The target is a YafQ family toxin from a type II toxin-antitoxin system of Paludisphaera. The site of interest runs from a proline-rich stretch near the N-terminus across neighbouring strands and loops to a pair of helices.

Target sequence: MSRKRKGERRGPEPTSSTPPEPPPPLTPVFTSQFKRDMKVLANRGWDVAKLQAVMRTIVGCQPLERSRVDHPLRGEWKGCRDCHVEGDWVLIYEIINSEAIFHRTGTHFDVFGR

The binder is an antibody Fv, and its starting sequences are: VH: QVQLQQPGTDLVKPGASVKLSCKASGYTISNANFHWVKQRPGQGLEWIGNIYPKNNNINQNEKFKNKATLTVDKSSSTAYMHLSSLTSEDSAVYYCAIRQRNDVYWGQGTTLTVSS VL: DIVMTQSQKFMSTSVGDRVSVTCKASQNFLIYFAWYQQKPGQSPKALIYSVKRRYSGVPDRFTGSGSGTDFTLTISDVQSEDLTEYFCEQITLDFRTFGGGTKLEIK

Binder residues are labelled VH or VL and numbered sequentially along each chain; all other residues belong to the target. All structures and binding effects here come from computer prediction, not from experiment. Each step makes one substitution in the parent, the best design up to that point. The starting design has no reliably modelled position on the target.

We begin in CDR-L1 with VL Phe29→Trp. Without a reliable pose, the phenylalanine has no contacts we can assign. Set against the parent, the variant is predicted to be an equivalent binder. Its pose is just as uncertain, so we learn little about the larger ring, and the parent stays.

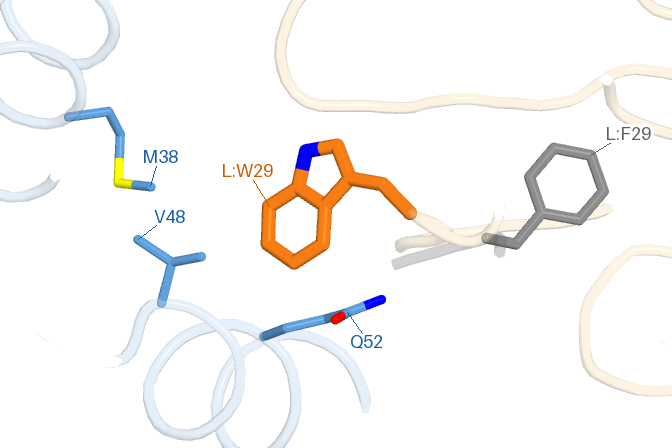
VL Phe29→Trp near target Met38, Val48 and Gln52, with the old binder laid onto the new pose and, as in every close-up, the old side chain gray, the new one orange and target residues blue. Throughout, dashed lines are the polar contacts of just the one model drawn; the text follows the consensus of the predictions, so the two can differ.

The next step is VL Leu93→Val in CDR-L3, where the leucine likewise has no assignable partners. Computationally, the variant binds far more favorably than the parent, and it takes its place. A credible pose appears, with the valine against target Phe30, Phe34 and Met38. Both side chains are hydrophobic, so the difference is probably shape: the shorter, β-branched valine may fit this patch where leucine does not.

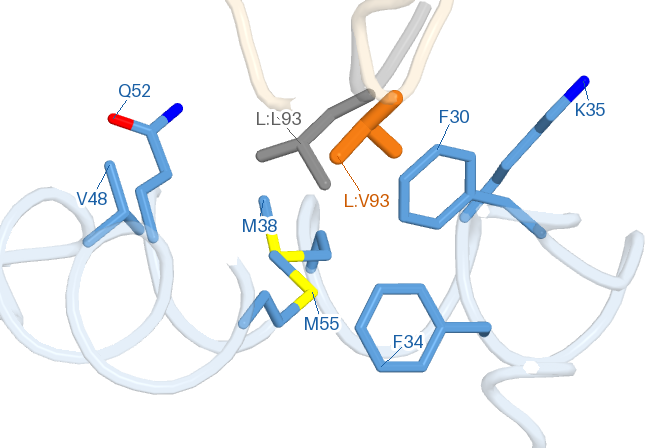
VL Leu93→Val with target Phe30, Phe34, Met38 and surrounding helix residues.

Now consider VH Asn33→Trp in CDR-H1. The asparagine lies against target Glu99 and hydrogen-bonds to it. The predicted verdict is a much worse binder, and we keep the parent. The model can no longer place the antibody with confidence. A bulky indole probably cannot fit where a small amide meets the carboxylate.

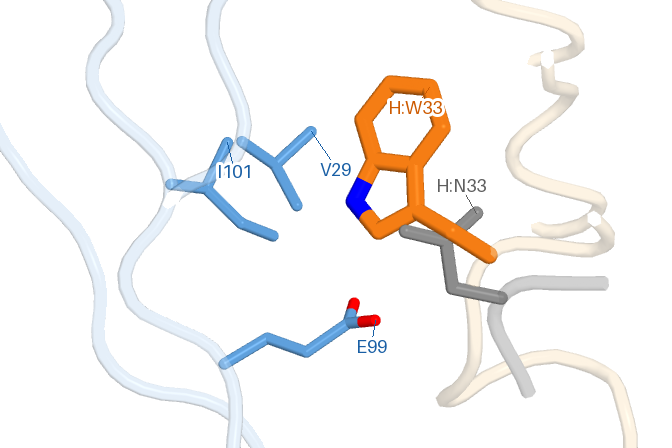
VH Asn33→Trp with target Val29, Glu99 and Ile101.

VL Tyr49→Phe removes a hydroxyl from a framework residue. The tyrosine hydrogen-bonds to the backbone of target Pro23 and rests on Pro25. Introduced into this binder, the substitution is predicted to be neutral, and it is not kept. The phenylalanine touches Pro24 and Pro25 without the hydrogen bond, which suggests that nonpolar contact is enough beside these prolines.

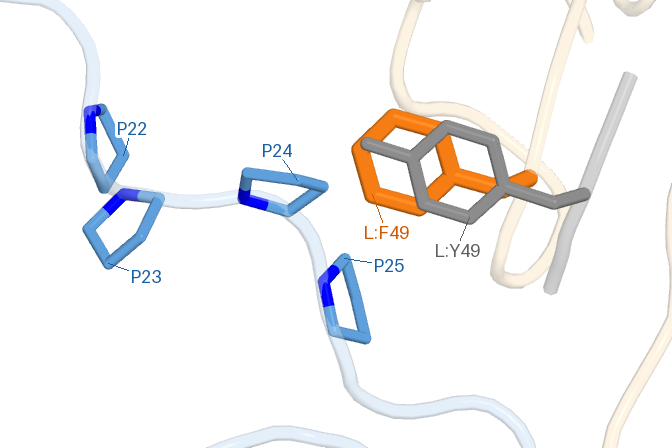
VL Tyr49→Phe beside target Pro22 to Pro25.

Back in CDR-L1 comes VL Tyr32→Met. This tyrosine lies across target Leu26, Thr27, Pro28 and Val59. The methionine variant is predicted to be a far weaker binder than the parent and is dropped. No dependable pose remains. Methionine is hydrophobic, but its flexible chain presumably cannot replace the broad, rigid face of a ring.

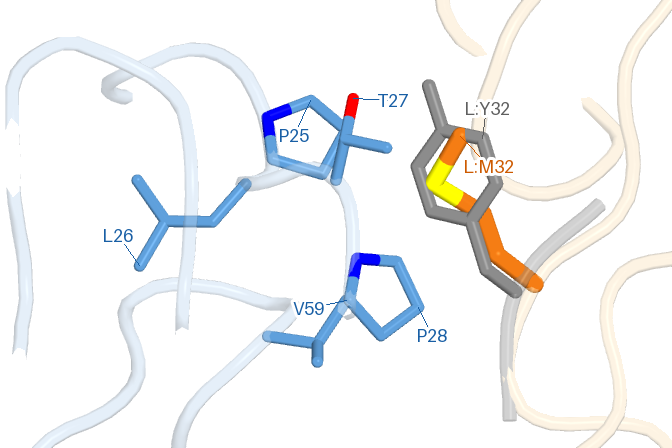
VL Tyr32→Met with target Pro25 to Pro28 and Val59.

In CDR-H2, VH Tyr52→Lys replaces a ring that sits on target Ile96 and Ile101. In the calculation, the variant compares very unfavorably with the parent, which stays. Again the pose becomes uncertain. The likely cause is that lysine covers the isoleucines poorly and brings a charge to a nonpolar surface.

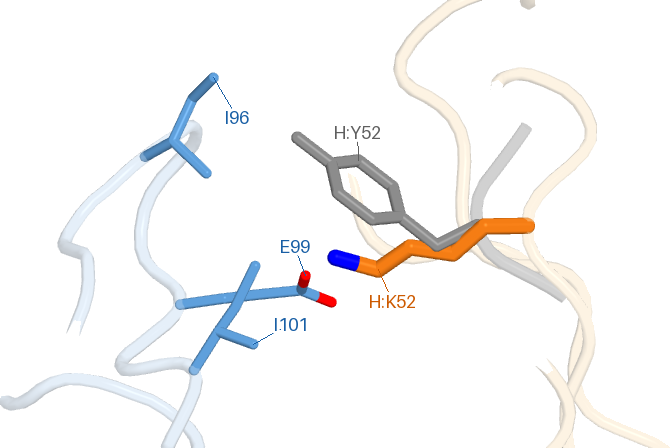
VH Tyr52→Lys with target Ile96, Glu99 and Ile101.

We return to the framework with VL Tyr49→Leu, where the parent's tyrosine still meets the target's Pro23 backbone and Pro25. The model rates this a better binder, and it becomes the parent. Leucine keeps only the Pro25 contact, but the surroundings shift. VH Arg99 gains hydrogen bonds to the backbones of Pro25 and Ser98, and the VH Arg101 backbone gains one to Asn97. Meanwhile VH Arg99 stops packing against Thr27, and VL Tyr55 leaves Pro25. Since phenylalanine was neutral, losing the hydroxyl is unlikely to explain the gain; removing the ring may let CDR-H3 settle more closely.

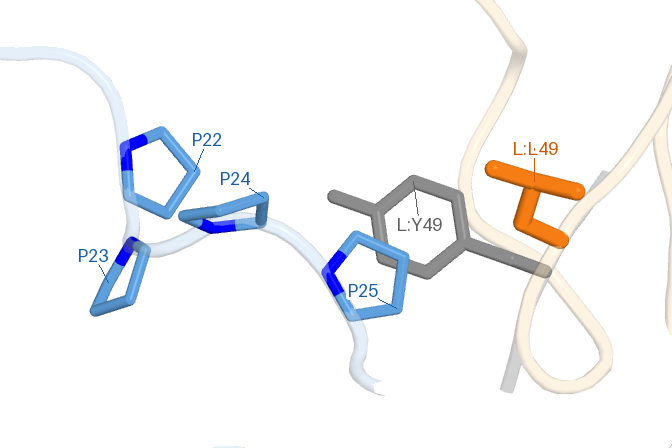
VL Tyr49→Leu beside target Pro22 to Pro25.

Within CDR-H3, the next substitution is VH Asn102→His. The asparagine touches target Pro24 and hydrogen-bonds to Ser98. The change is a predicted setback for binding and is not carried forward. Histidine retains the Pro24 contact but not the Ser98 bond, and the VH Arg101 backbone loses its bond to Asn97. Some packing shifts elsewhere too, but the simplest reading is that the ring disturbs the hydrogen bonding to this target loop.

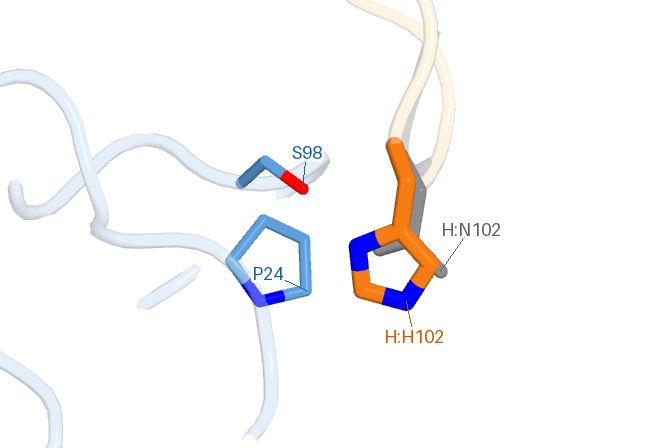
VH Asn102→His with target Pro24 and Ser98.

VL Ile31→Asp alters a CDR-L1 residue nestled among target Pro28, Phe30, Gln52 and Met55. Against the parent, this variant is a much weaker binder by prediction, so the isoleucine stays. The aspartate forms a salt bridge with Arg56 but gives up the isoleucine's packing. Hydrogen bonds from VL Leu30, VH Asn59 and VH Arg101 also disappear, although VL Phe29 and VH Arg99 pick up some contact. A new ion pair evidently need not repay the loss of a well-filled hydrophobic site.

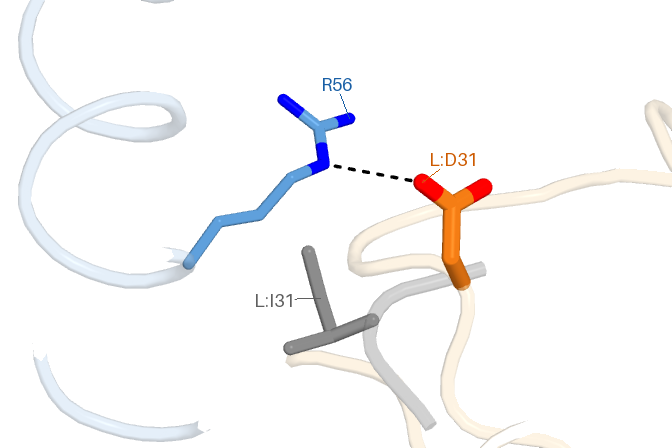
VL Ile31→Asp with target Arg56, the old binder laid onto the new pose.

Next is VL Asp94→Phe in CDR-L3, at a position with no consistent contact to the target. The computed binding is more favorable than the parent's, and the substitution is kept. The ring lies against target Lys35, Met38 and Lys39. VH Asn59 trades a hydrogen bond to the Ser32 backbone for one to Lys35, and the Val59 contact passes from VL Tyr32 to VL Ile31. Lysines might seem to call for an acid, but their long hydrocarbon stems, together with methionine, probably make a good surface for a ring.

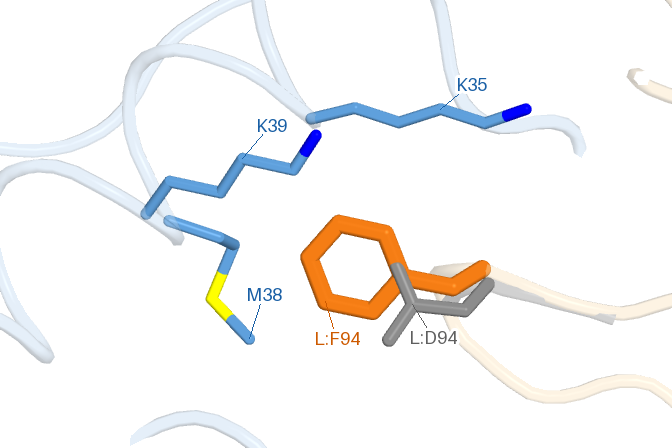
VL Asp94→Phe with target Lys35, Met38 and Lys39.

VL Phe29→Gln revisits a residue that, in the present pose, only grazes target Gln52 and Arg56. The prediction is a roughly neutral change, so the parent stands. Glutamine brushes the same residues just as lightly. With tryptophan also neutral, albeit in an uncertain pose, this position appears to contribute little.

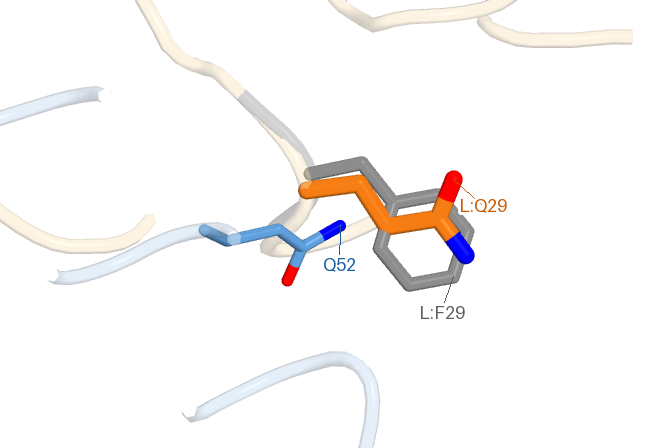
VL Phe29→Gln near target Gln52.

In CDR-H1, VH His35→Thr shortens a side chain that hydrogen-bonds to target Glu99. The substitution makes little difference to predicted binding and is not adopted. Threonine has no lasting target contact, and VH Tyr52 also loses a hydrogen bond to Glu94. The contacts do not explain why these losses cost so little.

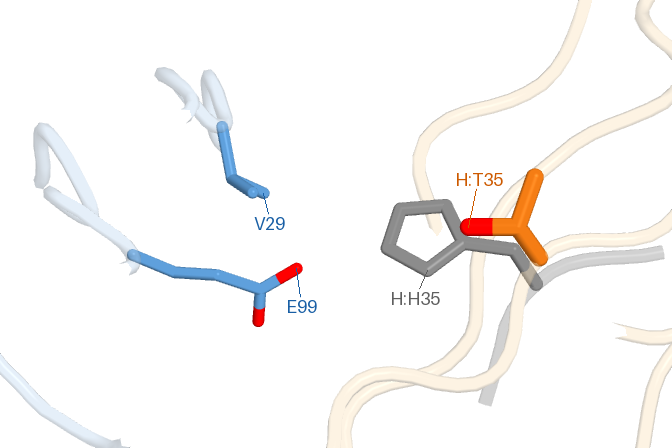
VH His35→Thr with target Val29 and Glu99.

VH Asn57→Asp turns an amide into a carboxylate in CDR-H2, where the asparagine rests on target Thr31. The variant is predicted to bind more strongly than the parent and replaces it. Aspartate keeps the Thr31 contact and hydrogen-bonds to both the backbone and side chain of Ser32, while the VH Ile58 backbone lets go of that serine. A carboxylate is a strong acceptor and probably suits the backbone NH and hydroxyl at the start of this helix.

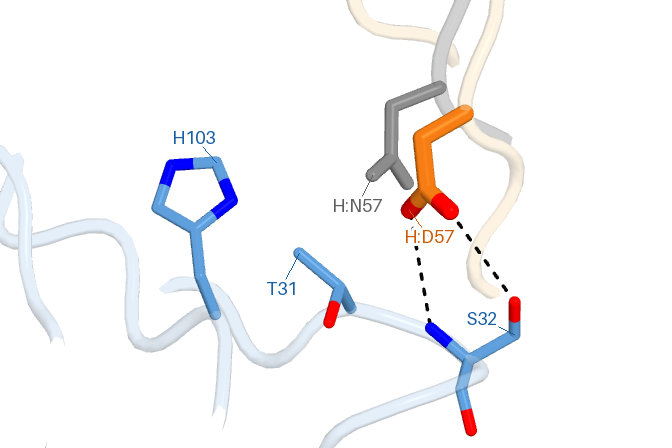
VH Asn57→Asp with target Thr31, Ser32 and His103.

In CDR-L3, VL Arg96→Phe changes a residue that makes only glancing contact with target Thr27 and Pro28. Computationally, the variant binds far less favorably, and the parent is retained. The antibody loses its well-defined pose, which such slight contacts do not explain. The arginine may support the loop or the pairing of VH with VL.

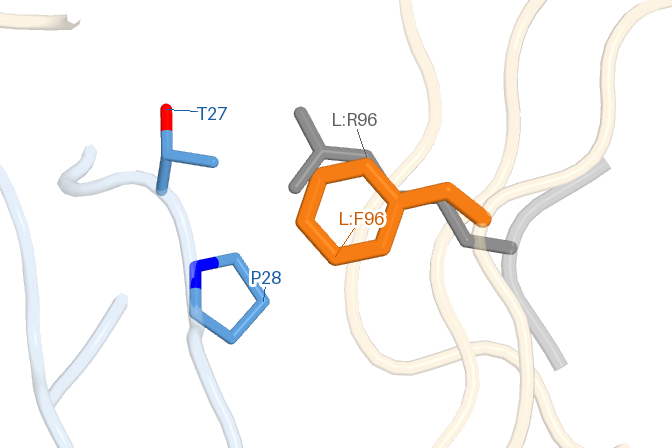
VL Arg96→Phe with target Thr27 and Pro28.

VH Arg101→Asn takes us to CDR-H3, where the arginine hydrogen-bonds through its backbone to target Asn97 and Ser98. The model calls this about neutral, and the parent is unchanged. Asparagine makes the same backbone bonds, which is probably why the side chain matters so little.

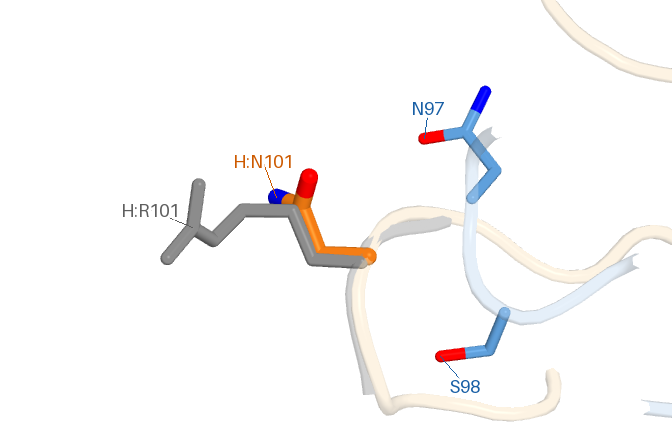
VH Arg101→Asn with target Asn97 and Ser98.

The best design overall carries VL Leu93→Val, VL Tyr49→Leu, VL Asp94→Phe and VH Asn57→Asp. It is predicted to bind far better than the starting antibody, with a confidently modelled interface.

Its sequences are: VH: QVQLQQPGTDLVKPGASVKLSCKASGYTISNANFHWVKQRPGQGLEWIGNIYPKNNDINQNEKFKNKATLTVDKSSSTAYMHLSSLTSEDSAVYYCAIRQRNDVYWGQGTTLTVSS VL: DIVMTQSQKFMSTSVGDRVSVTCKASQNFLIYFAWYQQKPGQSPKALILSVKRRYSGVPDRFTGSGSGTDFTLTISDVQSEDLTEYFCEQITVFFRTFGGGTKLEIK

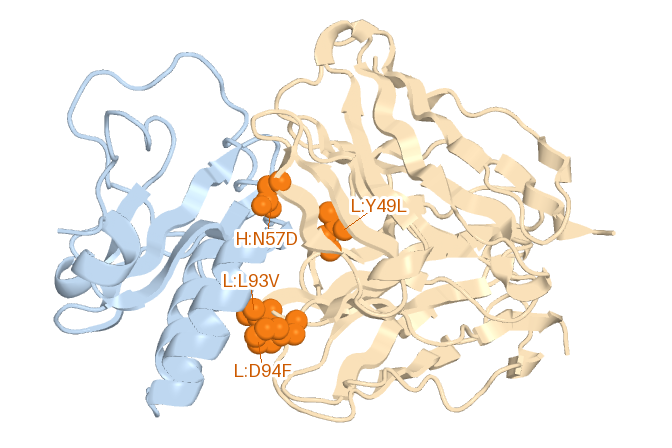
The final complex, with the target pale blue, the binder pale orange and the side chains that differ from the start as orange spheres.

What does this target want from a binder? On the VL side, the predictions favor hydrophobic side chains of the right shape. A compact valine at VL 93 meets target Phe30, Phe34 and Met38, and a phenylalanine at VL 94 covers Met38 and the flanking lysines. VL Ile31 and VL Tyr32 pack around Pro28, and leucine is preferred to an aromatic ring at VL 49, beside Pro25.

On the VH side, the predictions favor a ring at VH 52 over target Ile101, surrounded by small polar groups: VH Asn33 at Glu99, VH Asp57 at Ser32 and VH Asn102 at Ser98. VH Arg99 and the backbone of VH 101 add hydrogen bonds to the loop containing Ser98. VL 29, VH 35 and the side chain of VH 101 tolerate the changes tried.

The predictions argue against putting charge at VL 31 or VH 52, replacing the VL Tyr32 ring with a flexible chain, or exchanging the asparagines at VH 33 and VH 102 for bulkier rings. They also favor keeping VL Arg96, even though it makes so little direct contact with the target.